Engineer: The target is 4-hydroxybenzoyl-CoA thioesterase from Pseudomonadota: MPPHRHAHRVLFGDCDPAGIVYYPRFFAWFDRAFHDWLLAHGGHRALCVRLNAVGFGLTAADARFHSPAREGDLLTISLAITTWNARQLSLDYQVHCGDRLIASGNEQRRLFLHNGERIIAGDMLRLKELMDAG

The starting minibinder is: MIVEVEYRPAENRVRIREGDFVLEGSLEEALEFYAEARKRGKDYFAVGARLEDGVIRARVRRIS

Analyst: All structures here, and all verdicts on whether binding improves, weakens or holds, are computed rather than measured.

Engineer: What does R38Y/I56L do to the binder?

Analyst: It scores far below the start, which remains the baseline. Binder Arg38 originally rests against target Ala18, and binder Ile56 against target Pro24 and Phe27. The variant cannot be placed reliably, so contacts do not explain the drop.

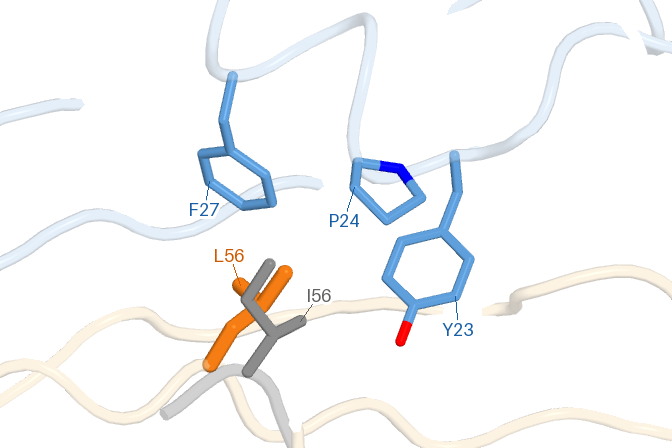
I56L near target Tyr23, Pro24 and Phe27, with the old side chain gray, the new orange and target residues blue. Throughout, dashed lines are the polar contacts of just the one model drawn; the discussion ignores those that don't recur across predictions.

Engineer: And A49G/L51G?

Analyst: That is predicted to be severely damaging. Both positions lie in binder strand 4, hydrogen-bonding to the backbone of target Ala63 and Ala61 and together covering target Tyr23, Phe27 and Phe65. No dependable complex emerges. Glycines probably remove packing and loosen the strand.

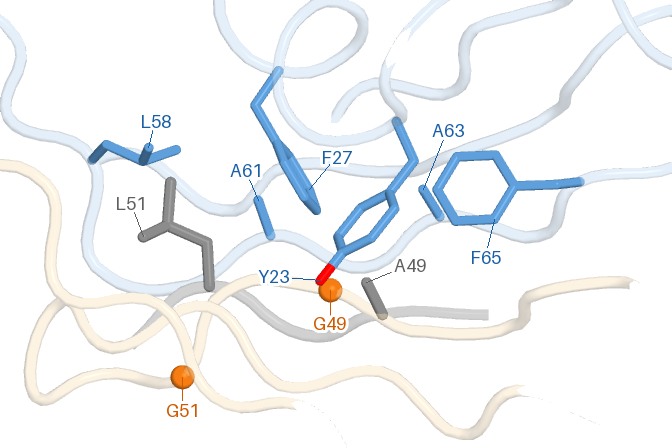
A49G/L51G laid onto the earlier pose, with target Tyr23, Phe27, Leu58, Ala61, Ala63 and Phe65.

Engineer: How does L27E fare?

Analyst: It is predicted to be highly advantageous and becomes the baseline. In helix 1, glutamate keeps leucine's contact with target Tyr22 and adds a hydrogen bond to it, a plausible source of the gain. Binder Tyr34 and Arg38 also engage target Pro17, and binder Phe45 reaches target Ile20, although binder Leu31 and Ile56 leave target Pro17 and Pro24, respectively.

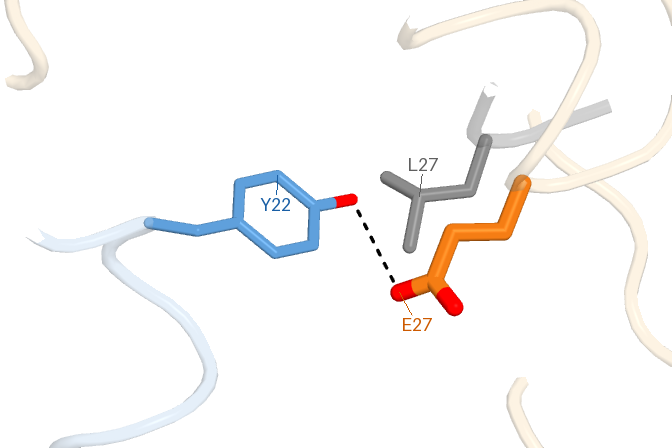
L27E beside target Tyr22.

Engineer: What about A46F/A49M?

Analyst: The pair scores far below the baseline. Position 46 still meets target Tyr23 and Phe65, and binder Met49 adds target Pro24 and Ala63 to its packing. However, the contacts just gained by binder Tyr34, Arg38 and Phe45 disappear. The extra bulk may prop the surfaces apart.

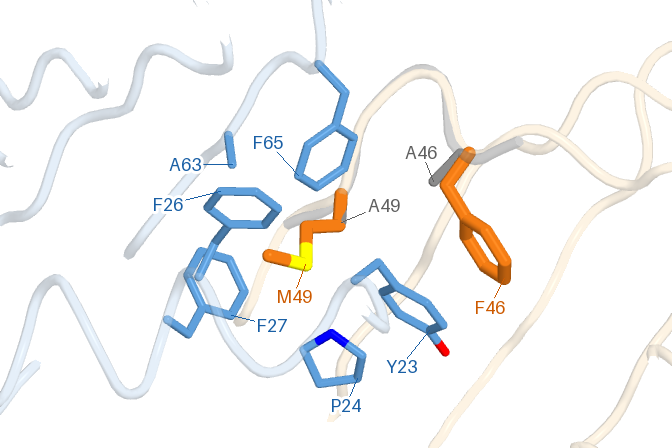
A46F/A49M among target Tyr23, Pro24, Phe27 and Phe65.

Engineer: What happens with R50Y/L51N?

Analyst: It is predicted to be strongly deleterious, with no trustworthy bound arrangement. Tyrosine cannot reproduce binder Arg50's salt bridge to target Asp62, and polar asparagine seems ill suited to binder Leu51's place against target Phe27 and Leu58. Either could be responsible.

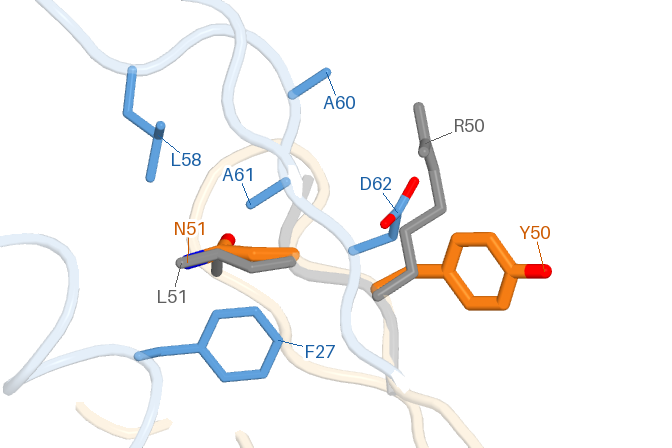
R50Y/L51N near target Phe27, Leu58 and Asp62.

Engineer: And E27V/V47W?

Analyst: This round falls far below the baseline, and the binder's placement is uncertain. Valine cannot supply the hydrogen bond to target Tyr22. Binder Val47 bonds to target Phe65 through its backbone, and tryptophan's own effect there is unresolved.

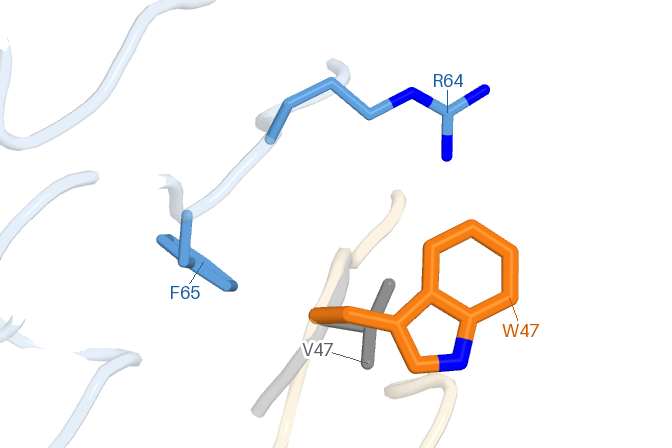
V47W beside target Arg64 and Phe65.

Engineer: What does V47M do?

Analyst: It is predicted to be neutral, and the baseline keeps valine. The backbone hydrogen bond to target Phe65 persists, which suggests that this position contributes mainly through its main chain.

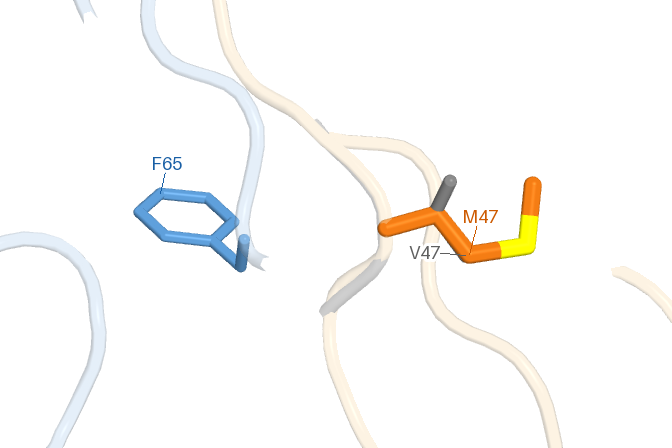
V47M beside target Phe65.

Engineer: How about F45S/V47I?

Analyst: Together they are predicted to be very damaging. Binder Ile47 retains the backbone bond, but Ser45 gives up phenylalanine's contact with target Ile20, and binder Tyr34 and Arg38 release target Pro17. Weaker coverage of that loop may be the cost, though neither replacement is isolated.

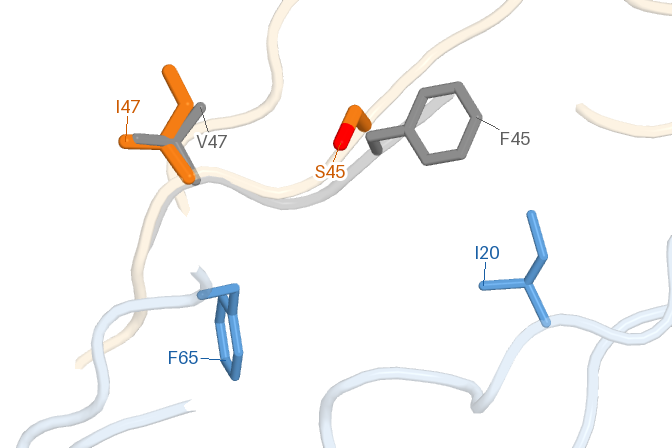
F45S/V47I near target Ile20 and Phe65.

Engineer: What comes of L31F/G48S?

Analyst: It scores above the baseline, and both replacements carry forward. In helix 1, binder Leu31 meets only target Tyr22, whereas phenylalanine also reaches target Asp16 and Pro17. Position 48 merely grazes target Ala63, Arg64 and Phe65 before and after. The ring's wider reach is a likely explanation, but serine may contribute.

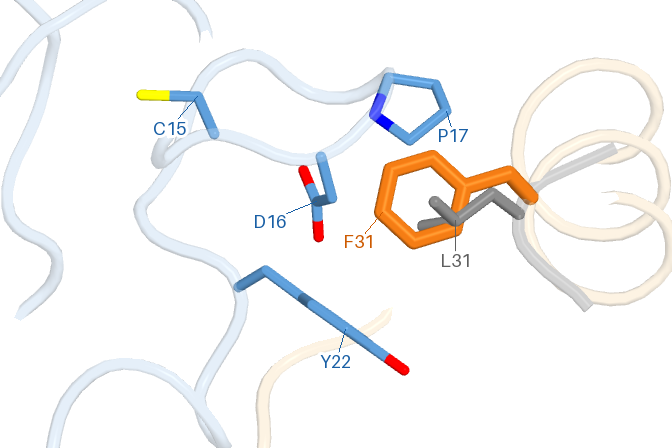
L31F with target Cys15, Asp16, Pro17 and Tyr22.

Engineer: And D43P?

Analyst: Proline is predicted to be highly deleterious here. Binder Asp43 only brushes target Ala18, while proline makes no lasting contact, and binder Tyr34 loses target Pro17. Proline's constrained backbone may distort this end of strand 4.

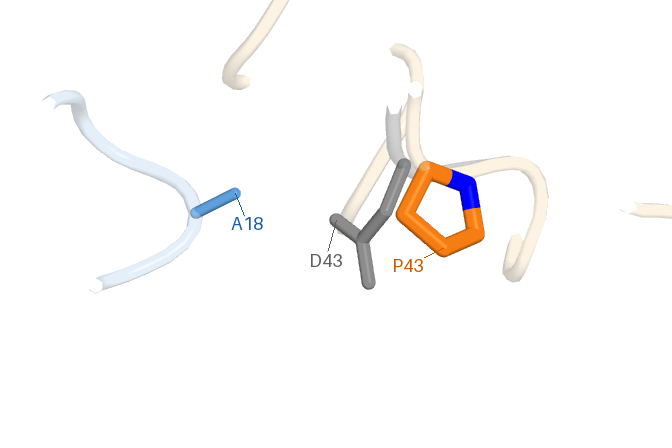
D43P near target Ala18.

Engineer: Where does F31E/V47L land?

Analyst: It scores far below the baseline. Binder Glu31 keeps target Pro17 but loses Asp16 and Tyr22, and its charge may repel that aspartate. Binder Leu47 preserves the backbone bond. Elsewhere, binder Tyr34 and Leu51 part from target Pro17 and Leu58, respectively.

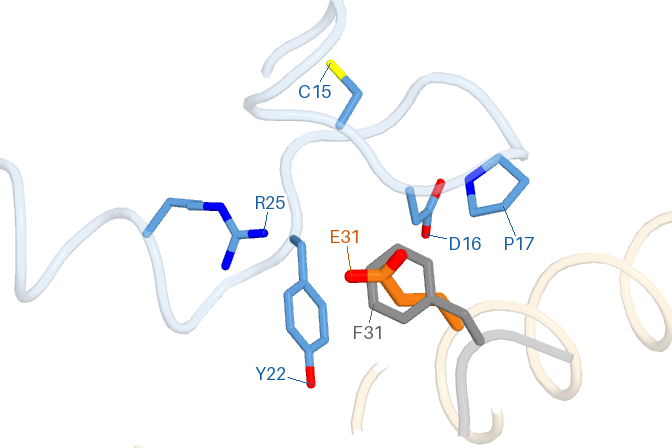
F31E with target Asp16, Pro17, Tyr22 and Arg25.

Engineer: What about F31V/R50K?

Analyst: That is predicted to be strongly damaging. The smaller valine no longer reaches target Asp16, and lysine touches target Asp62 without arginine's salt bridge, so positive charge alone may not suffice. Binder Tyr34 and Phe45 also lose target Pro17 and Ile20, although binder Leu51 gains packing against target Ala61.

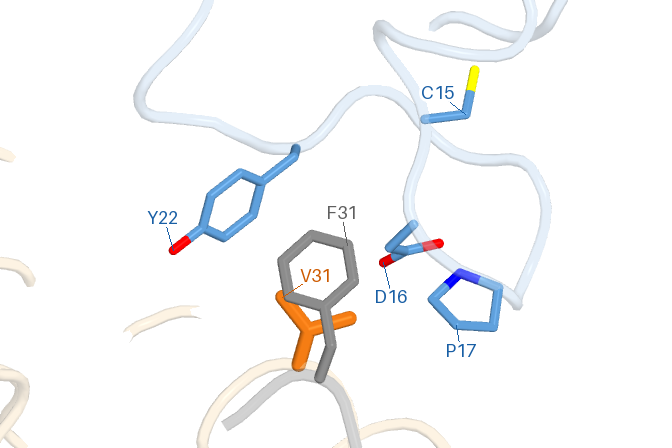
F31V with target Cys15, Asp16, Pro17 and Tyr22.

Engineer: And E27M/A35I?

Analyst: The pair scores below the baseline. Methionine lies against target Tyr22 without glutamate's hydrogen bond. Binder Ile35 touches target Pro17 as alanine does, but binder Tyr34 loses that contact. Either the missing bond or crowding in helix 1 could explain it.

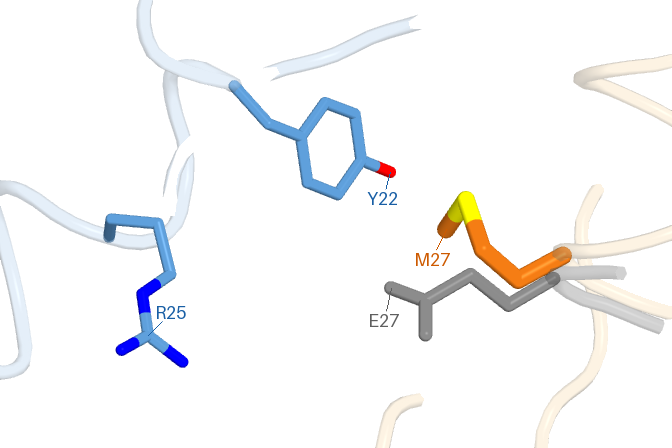
E27M near target Tyr22 and Arg25.

Engineer: How does L51V/A58K do?

Analyst: It is predicted to be severely deleterious, and no reliable complex forms in the model. Valine shortens the side chain that reaches target Phe27 and Leu58. Lysine puts length and charge where binder Ala58, in strand 5, sits against target Tyr23. Both could spoil the fit.

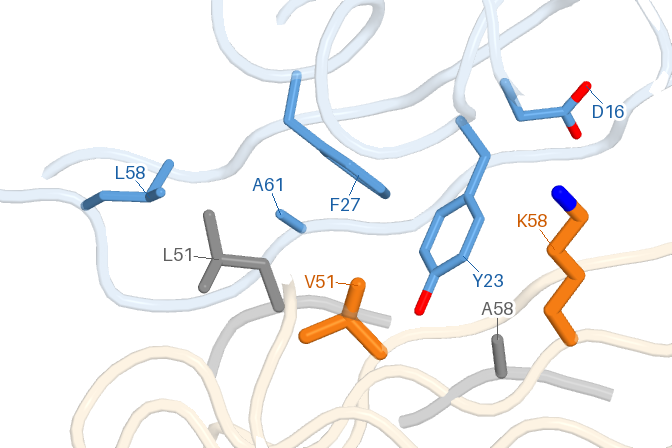
L51V/A58K among target Asp16, Tyr23, Phe27 and Leu58.

Engineer: What of E27M/R50Y?

Analyst: It scores far below the baseline, with the docking left uncertain. The replacements remove the groups that hydrogen-bond to target Tyr22 and form the salt bridge to target Asp62, probably costing both polar anchors.

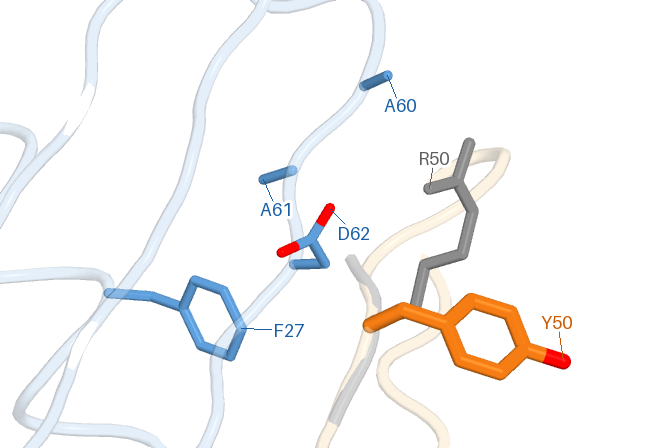
R50Y near target Phe27, Ala60, Ala61 and Asp62.

Engineer: And D43I/V60L?

Analyst: This is predicted to be beneficial and becomes the baseline. Glancing contacts turn into proper packing, for binder Ile43 against target Ala18 and for binder Leu60, in strand 5, against target Tyr23. Binder Phe45 loses target Ile20. Better nonpolar filling at either site may account for the gain.

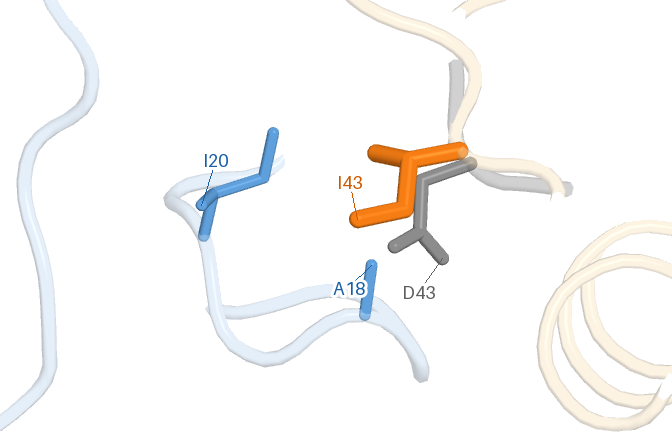
D43I beside target Ala18 and Ile20.

Engineer: What does F45P do?

Analyst: It is predicted to be tolerated, scoring about level, and is not carried forward. Binder Phe45 now lies against target Phe65, Ser67 and Pro68, whereas proline only skims target Ile20. The contacts do not explain why that loss costs so little.

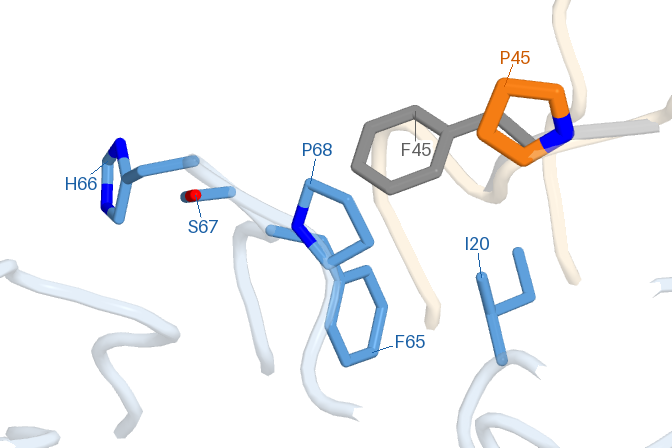
F45P with target Ile20, Phe65, Ser67 and Pro68.

Engineer: How about F31E/A49L?

Analyst: The combination is predicted to be very damaging and yields no credible placement. Glutamate replaces the ring beside target Asp16 with a like charge, while leucine may overfill alanine's space among target Tyr23, Phe27 and Phe65.

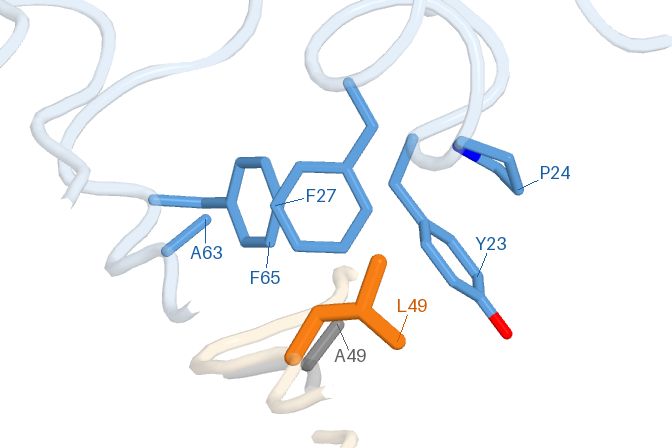
A49L among target Tyr23, Pro24, Phe27, Ala63 and Phe65.

Engineer: And F45V/L60F?

Analyst: It scores far below the baseline. Binder Val45 trades phenylalanine's packing for a faint touch on target Ile20, and binder Phe60 still meets target Tyr23. Binder Ile43 and Leu51 lose target Ala18 and Leu58, while binder Ile56 shifts from target Pro24 to Tyr23. Since proline is tolerated at 45, crowding at 60 is plausible, though unproven.

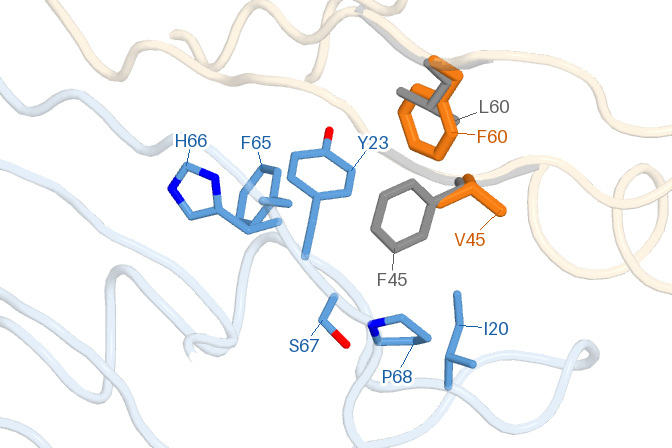
F45V/L60F with target Ile20, Tyr23, Phe65, Ser67 and Pro68.

Engineer: Which design ranks highest overall?

Analyst: The one carrying L27E/L31F/D43I/G48S/V60L, which scores far above the start and has a confidently predicted interface: MIVEVEYRPAENRVRIREGDFVLEGSEEEAFEFYAEARKRGKIYFAVSARLEDGVIRARLRRIS

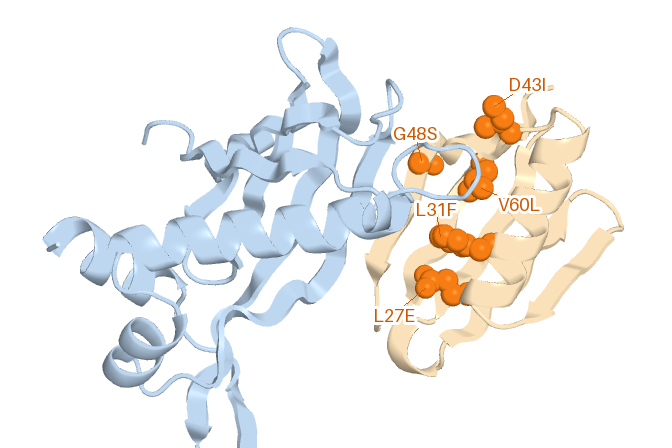
The whole final complex, target pale blue and binder pale orange, with side chains that differ from the start as orange spheres.

Engineer: What does this target want from a binder?

Analyst: The predictions favor a strand whose backbone, at binder positions 47, 49 and 51, pairs with target Phe65, Ala63 and Ala61. Over the aromatic patch of target Tyr23, Phe27 and Phe65, they favor small alanines at binder 46, 49 and 58, surrounded by aliphatic Leu51, Ile56 and Leu60.

The preferred polar anchors are binder Glu27 for target Tyr22 and binder Arg50 for target Asp62. The target loop from Asp16 to Ala18 is best covered by an aromatic ring at binder 31, alongside Tyr34, Ala35, Arg38 and a nonpolar residue at 43. Binder positions 45 and 47 allow some freedom, accepting proline and methionine, respectively.

The predictions disfavor proline at 43. Less certainly, because those replacements come in pairs, they also disfavor glycines at 49 and 51, bulk at the three alanines facing the aromatic patch, a shorter or polar residue at 51, a small or acidic residue at 31, a ring at 60, and the loss of either polar anchor.